The target is glutaredoxin from Methanomicrobia.

Target sequence: MHLKYVVYTTADCPRCEQVKRVLAGWGAEFDTVDMATAEALTELRVNGVFTLSAPVLMAGEEFYTVEELFDGDAIRDLEAMGLRG

Starting nanobody sequence: EVQLVESGGGLVQPGGSLRLSCAASGFTFSDNLMYWVRQAPGKGLEWVATIFPDGNKKYYVDSVKGRFTISRDNAKKSLYLQMNSLRAEDTAVYYCARDVLYSGFYPEPSDFAAYRGQGTLVTVSS

This is the structural model for those sequences.
Amino acid sequence: MHLKYVVYTTADCPRCEQVKRVLAGWGAEFDTVDMATAEALTELRVNGVFTLSAPVLMAGEEFYTVEELFDGDAIRDLEAMGLRG
Amino acid sequence: EVQLVESGGGLVQPGGSLRLSCAASGFTFSDNLMYWVRQAPGKGLEWVATIFPDGNKKYYVDSVKGRFTISRDNAKKSLYLQMNSLRAEDTAVYYCARDVLYSGFYPEPSDFAAYRGQGTLVTVSS
């Protein structure tokens, strides 16, 4: 059983690439979604996610924002946060 | 300077109606996805309704479907929320908000407060 992952991204996004790199290192499959589309933004707002910064990571049914995923420019230990599965 | 100014809130009895307005300036209104979000006393933000830039797609939280109608007038740079059959649980501060859809990807700011107005209070009470 794998958690479902979706990475909401924008163009030219180093933080998005860091998140993707972590997921790829886990061997996880993930979808990417262009956050700068009306459909993606609506989906985020429907789920109570009001940030305008990419990335946003959906892991299972939960969403994680830049502030939750990063300490400044440094990605946090996502496995220690329980996001690997 | 980007500005969103909400109006039309007030005190109304259950079953009543109100129409909220939002006047926009300082950005290309017709290129933006617009939405209403509300915050009940002591609660977090709840998305209420979204309208796409051309007005052809509209979405609503289930609790307001059939009672609320979102609309926009791109020529007047205005967003509206018609609220009918109001209930006590609709009591909240209502915010008009925008999302940027394209090339203007976003550097900053990322804070929702930069993309909403100051709000208008709707109180539904006997």

All structures and binding effects described here are computed predictions, not measurements.

Round 1 makes Y106D in the binder's CDR3, where the tyrosine has no stable contact with the target. Relative to the starting design, which is the first reference, the substitution gives an equivalent predicted binder and is not kept. The aspartate finds no partner either, which probably explains the indifference, although binder Y59 now meets target T42.

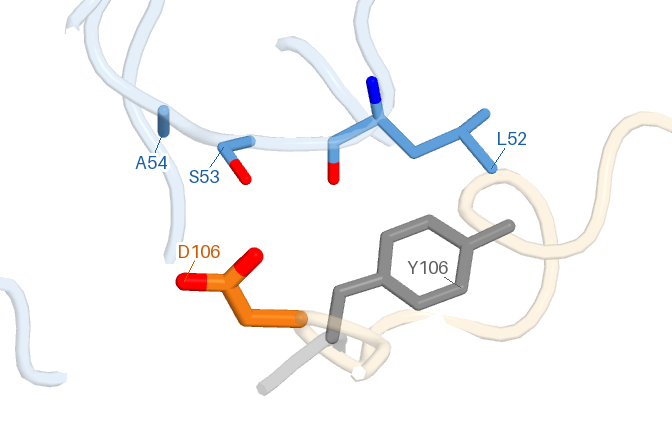
Y106D near target L52, S53 and A54, with the old side chain gray, the new one orange and target residues blue. Dashes in these pictures mark polar contacts in a single prediction; the description keeps to bonds found in a majority of the models.

Round 2 makes P109D, replacing a CDR3 proline that also lacks a steady partner. Predicted association is favored over the reference, and this variant takes its place. The aspartate only grazes target L52, and binder Y59 meets target T42 as it did in the neutral first round, so these contacts leave the gain unexplained.

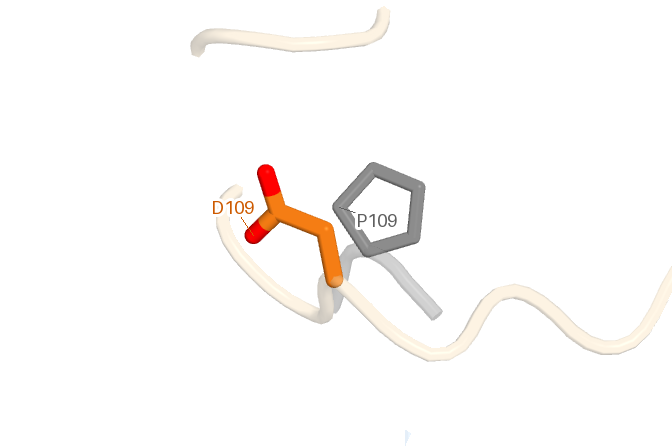
P109D, with no target residue close enough to draw.

Round 3 makes L33I in CDR1, where leucine rests against target A38 and L41. For predicted binding, the substitution is detrimental. Isoleucine keeps only A38, while binder Y35 loses target F50 and binder W47 loses target T42. Branching nearer the backbone may disturb the fit against the target helix, outweighing a backbone hydrogen bond gained between binder S110 and target L52.

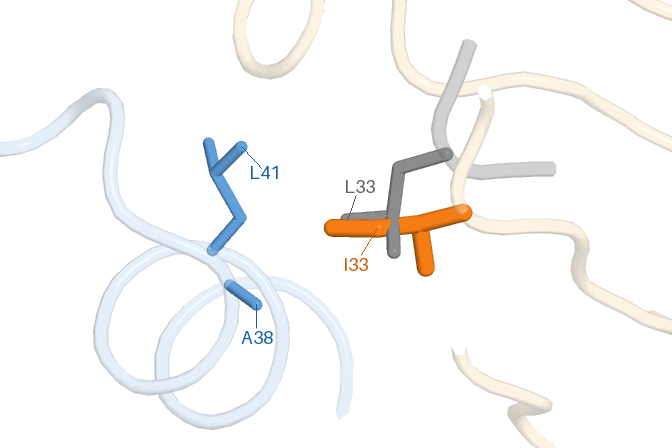
L33I beside target A38 and L41.

Round 4 makes D99S/Y102H in CDR3. Binder D99 lies against target L41 and forms a salt bridge with target R45, while Y102 contacts target A38. The computed effect on binding is strongly detrimental, and the binder cannot be placed reliably. Loss of the charge pair is a plausible cause, though neither substitution is isolated.

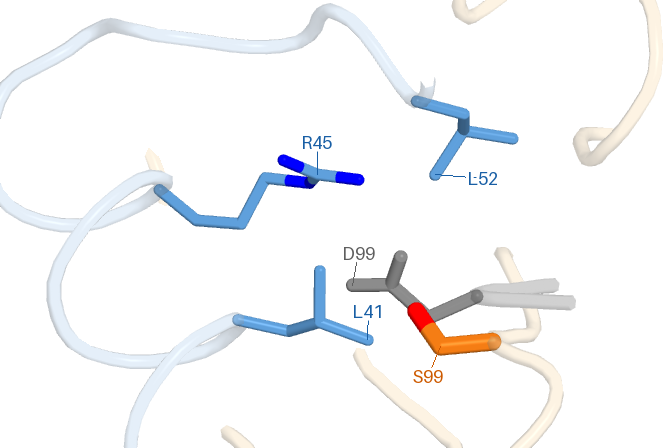
D99S with target L41, R45 and L52.

Round 5 makes D99L/S110Y, replacing the same aspartate and a CDR3 serine that hydrogen-bonds to target E67. Carrying both, the binder forms a predicted interaction far weaker than that of the reference. No dependable binding mode emerges. Leucine is close to aspartate in shape but cannot offset an arginine's charge, which may contribute.

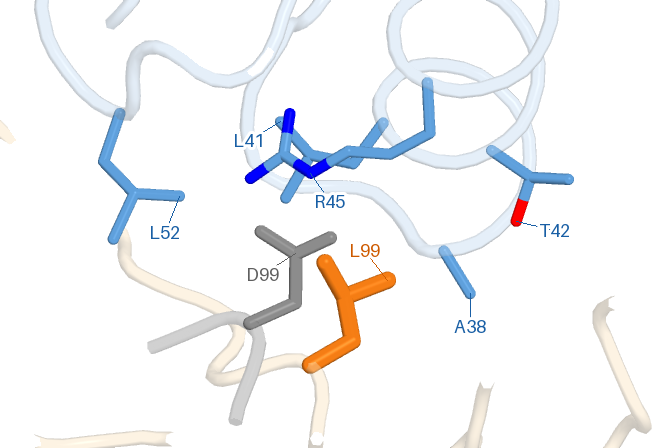
D99L among target A38, L41, T42, R45 and L52.

Round 6 makes N56S at a CDR2 position with no lasting target contact. The result is an equivalent predicted binder, and the reference stands. Binder W47 picks up target F50, but the serine itself stays unengaged, suggesting that this position matters little to recognition.

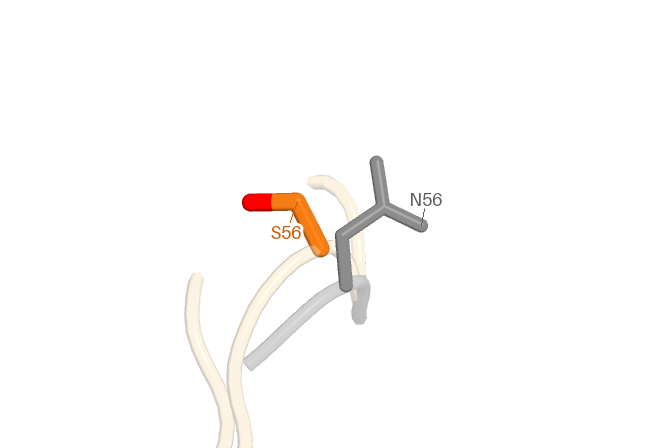
N56S, with no target residue within drawing range.

Round 7 makes P107L in CDR3, where proline leans on target L52. Association is predicted to be disfavored relative to the reference. Leucine merely brushes target L52 and S53, and binder L101 and Y106 lose target A36 and T10, respectively. The larger side chain may nudge the loop out of position.

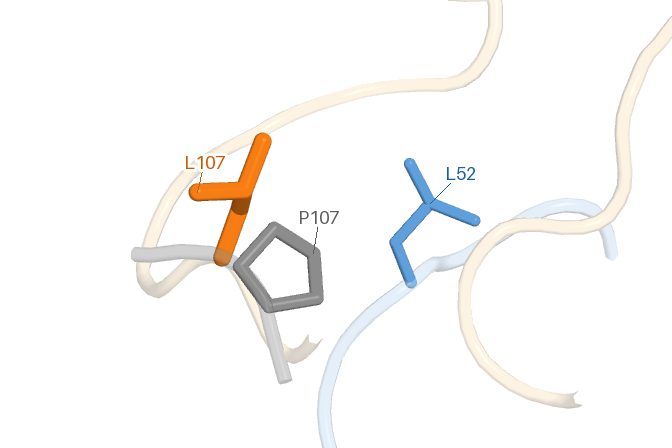
P107L next to target L52.

Round 8 makes L33I/D99G/Y102L/Y115H. The first three positions together cover target A38, L41 and R45, and binder Y115 in CDR3 contacts target L52. For predicted binding, the set is severely detrimental. With no trustworthy complex, blame cannot be divided, though the set repeats the unfavorable L33I and removes the salt-bridging aspartate.

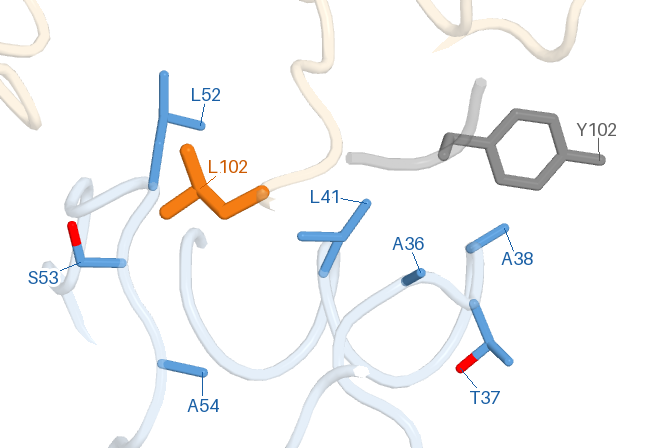
Y102L, with the variant laid onto the earlier design's pose, near target A36, T37, A38, L41 and L52.

Round 9 makes F52M/F112R. Binder F52 in CDR2 touches target A38, and binder F112 in CDR3 sits against target F50. The modelled effect on binding is strongly detrimental. Methionine retains A38, but arginine leaves F50 and only skims target L52, and the binder shifts. A charged side chain probably suits this aromatic patch poorly, although methionine may share responsibility.

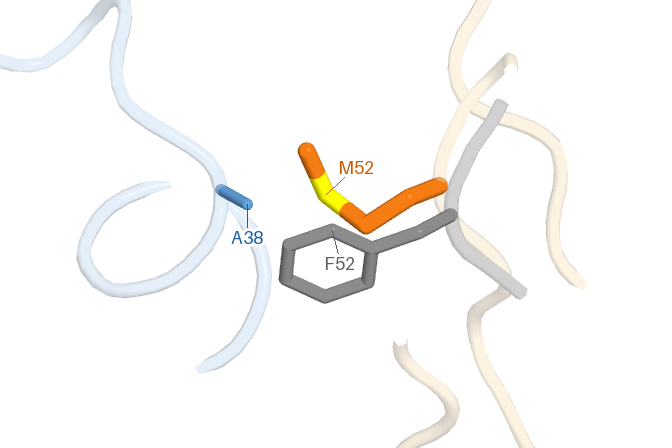
F52M beside target A38.

Round 10 makes L101F/Y102F/S110Y/Y115F, all in CDR3. Binder L101 nestles among target M35, A36, L41 and L52, and the others contact target A38, E67 and L52, respectively. The variant's predicted interaction is far weaker than that of the reference. Its placement is uncertain, so crowding by a ring at position 101 remains conjecture.

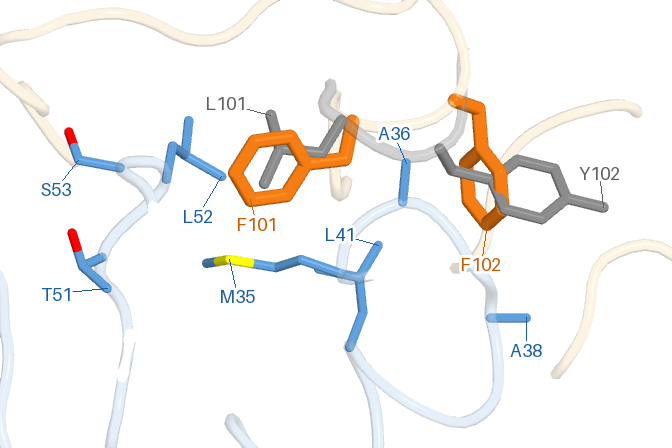
L101F/Y102F with target M35, A36, A38, L41 and L52.

Round 11 makes F52V/S110T/F112Y/Y115M at binder positions that contact target A38, E67, F50 and L52, in that order. Relative to the reference, this makes a poorer predicted binder. Tyrosine and methionine preserve their contacts, but valine scarcely reaches A38, and threonine trades the E67 hydrogen bond for contact with L52. Binder L33 and L101 also lose target L41 and A36, respectively, suggesting a looser fit.

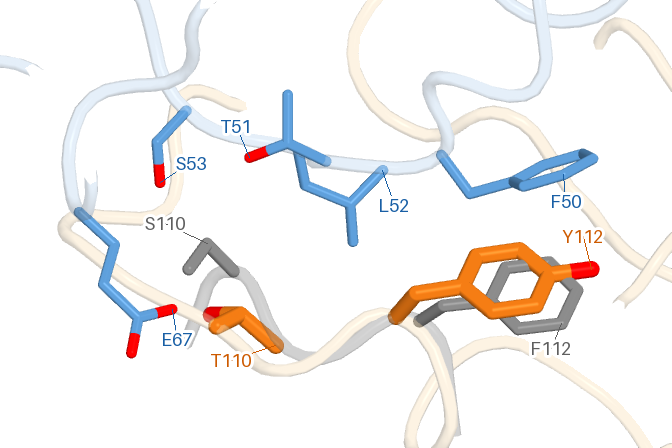
S110T/F112Y with target F50, T51, L52, S53 and E67.

Round 12 makes F52Y/Y102D, changing two binder rings that lie against target A38. Predicted association is favored, and the variant becomes the reference. Y52 stays on A38, while D102 lightly touches target A36. Binder Y35 gains a hydrogen bond to target R45, and binder L101 and Y106 reach target A38 and L52, respectively, although some contacts with target L41 and T42 lapse. This resettling may underlie the gain, which cannot be assigned to either substitution alone.

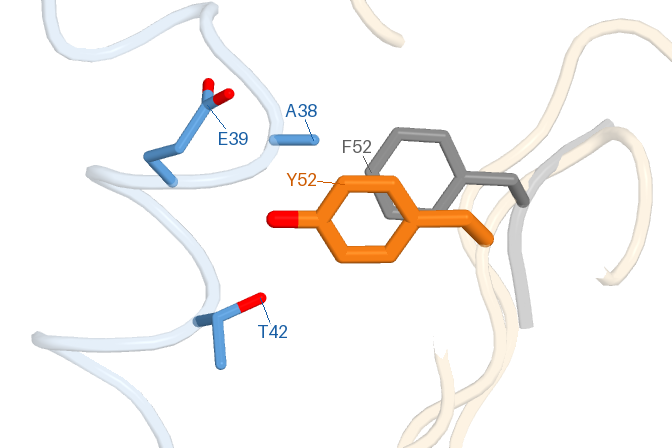
F52Y near target A38, E39 and T42.

Round 13 makes D99L alone, replacing the aspartate that touches target L41 and pairs with target R45. For predicted binding, it is severely detrimental, leaving no reliable arrangement of the complex. Here the substitution is isolated, and it suggests that nonpolar bulk cannot stand in for a carboxylate facing the arginine.

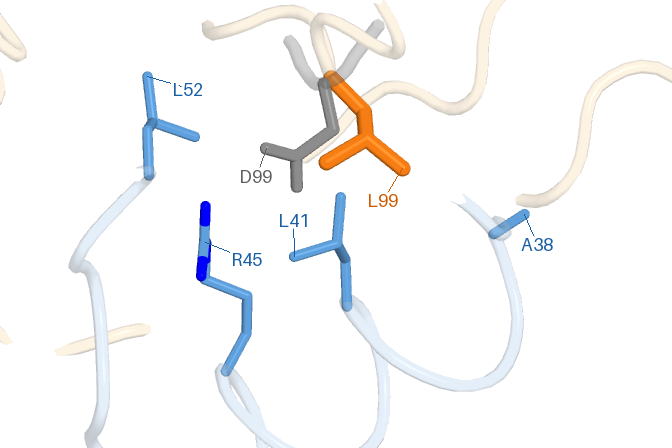
D99L with target A38, L41, R45 and L52.

Round 14 makes T50Q in the binder's CDR2, where threonine just reaches target T42. The computed effect on binding is strongly detrimental. Yet glutamine presses against T42 and hydrogen-bonds to it, and binder Y59 gains contact there too. The contacts do not explain the loss, though a longer polar side chain may be costly to bury.

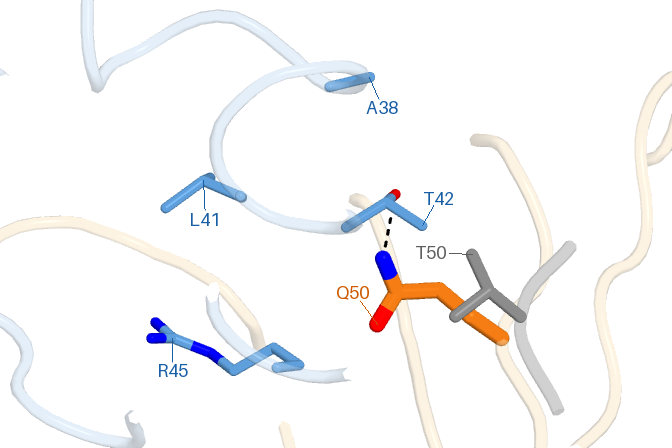
T50Q facing target A38, L41, T42 and R45.

Round 15 makes Y35F/Y52R/D99I/Y115F. Binder Y35 in CDR1 contacts target F50 and, like D99, makes a polar bond to target R45, while Y52 and Y115 touch target A38 and L52. Carrying the set, the binder forms a much weaker predicted interaction than the reference. No convincing complex results, plausibly in part because R45 loses both its hydroxyl and its carboxylate partners.

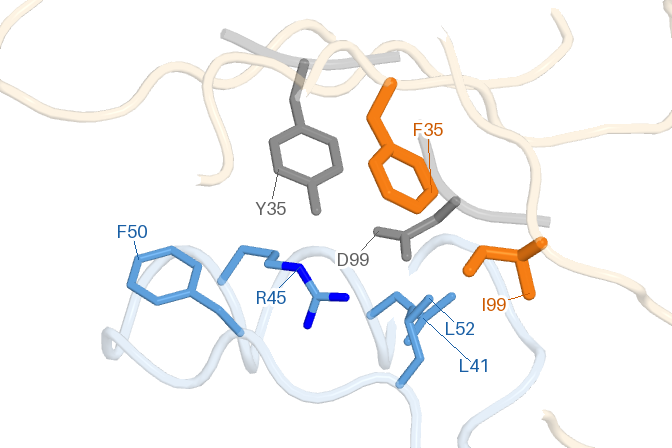
Y35F/D99I with target L41, R45, F50 and L52.

Round 16 makes V100P/S103E/P107S/S110G in CDR3. Binder V100 grazes target A36 and L41, and S103 grazes target T10, A11, D34 and A36. Binder P107 by now has no steady partner, and S110 rests on target L52. The set makes a better predicted binder and becomes the reference. E103 lies along T10 and A11 and hydrogen-bonds to the A11 backbone, despite the nearby negative charge of D34. The other new residues touch only lightly, but binder Y106 gains a backbone hydrogen bond with target A54. Together the changes may reshape CDR3 to match these target loops.

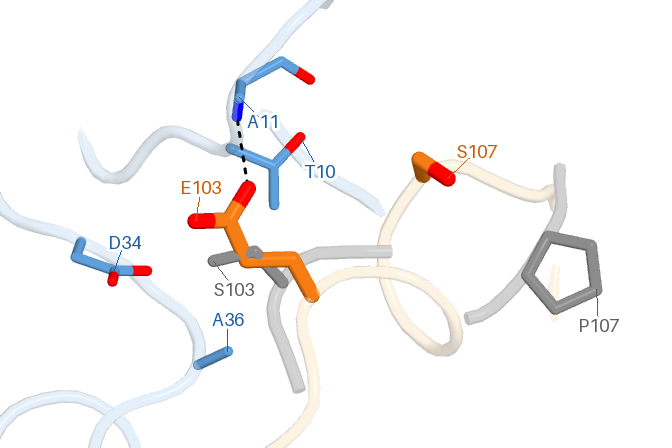
S103E/P107S near target T10, A11, D34 and A36.

Round 17 makes L33I/D99Y/E103V/Y106V. Binder L33, D99 and E103 engage target A38, R45 and A11, respectively, while Y106 lies among target M35, A36, L41 and L52. Predicted association is heavily disfavored relative to the reference. Y99 hydrogen-bonds to target T42 but forms no salt bridge, V103 disengages, and V106 lacks the bond to target A54. New backbone bonds from binder S107 to target L52 and A54 apparently cannot compensate.

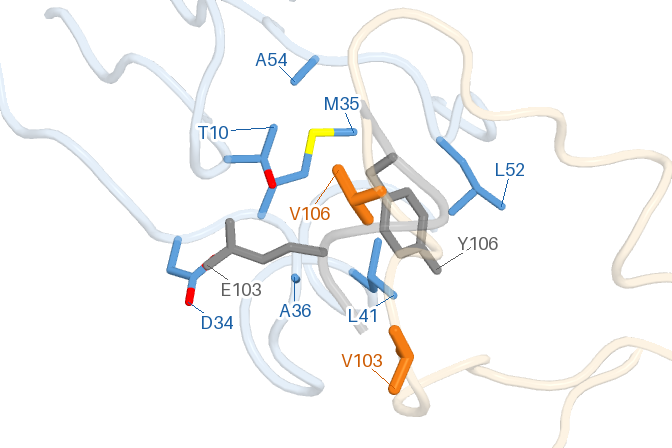
E103V/Y106V with target T10, M35, A36, L41, L52 and A54.

Round 18 makes Y35W/L101T. Binder Y35 hydrogen-bonds to target R45 and contacts target F50, and L101 covers target T37 and A38. For predicted binding, the pair is strongly detrimental. Tryptophan keeps both neighbors without the hydrogen bond, threonine keeps only A38, and binder F112 loses F50. The larger ring may disrupt this aromatic cluster, though the smaller residue at 101 could also matter.

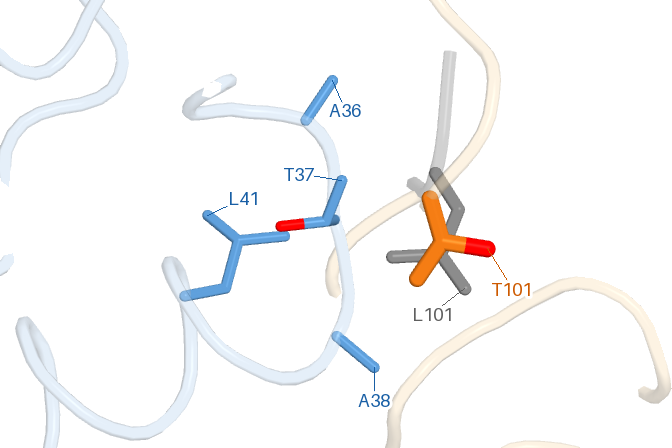
L101T beside target A36, T37, A38 and L41.

Round 19 makes E103S/F105I/E108K/G110Y in CDR3. Binder E103 engages target T10 and A11, E108 has a backbone hydrogen bond with target S53, and F105 and G110 brush target L52. The predicted effect on binding is neutral, so the reference stays. Serine forms a backbone hydrogen bond with T10, lysine preserves the S53 bond, and the other two remain peripheral. Light or backbone-mediated contacts probably explain this tolerance.

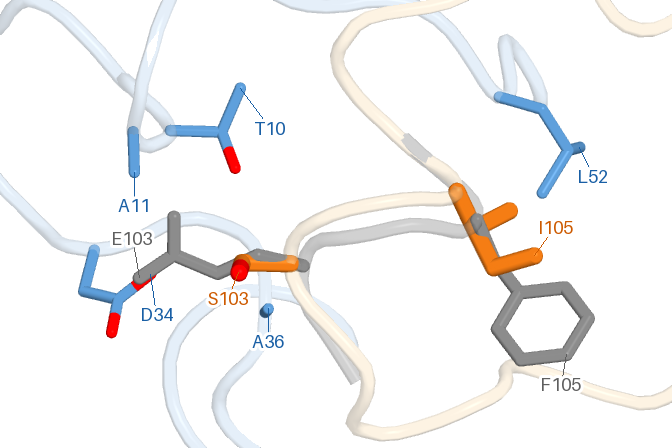
E103S/F105I near target T10, A11, D34, A36 and L52.

The best design overall is that of round 16, which carries F52Y/V100P/Y102D/S103E/P107S/P109D/S110G. It is predicted to bind far better than the start, and its interface is modelled with confidence.

Final sequence: EVQLVESGGGLVQPGGSLRLSCAASGFTFSDNLMYWVRQAPGKGLEWVATIYPDGNKKYYVDSVKGRFTISRDNAKKSLYLQMNSLRAEDTAVYYCARDPLDEGFYSEDGDFAAYRGQGTLVTVSS

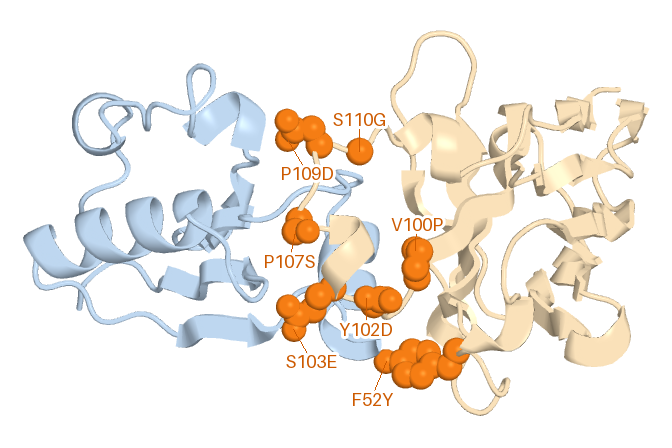
The whole final complex, with the target pale blue, the binder pale orange and side chains that differ from the start as orange spheres.

The predictions favor, above all, a binder that satisfies target R45, with aspartate at position 99 for the salt bridge and tyrosine at 35 for a hydrogen bond. Every variant lacking D99 fares far worse. Around this polar center they favor nonpolar and aromatic surfaces: binder V37, L45, W47 and F112 around target F50, binder L33, Y52 and L101 over target A38, and binder Y106 and Y115 against target L52. Y106, unengaged at the start, also ends up contacting target M35, A36 and L41, so its early tolerance of change may no longer hold.

Elsewhere in CDR3, the predictions favor aspartate at 109, which pairs with target R15 in the final model, while positions 103, 105, 108 and 110 accept quite different side chains in at least one combination. They disfavor isoleucine at binder position 33, glutamine at 50 and leucine at 107, each tested alone. Arginine at 112 and tryptophan at 35 are also suspect, although both appear only alongside other substitutions.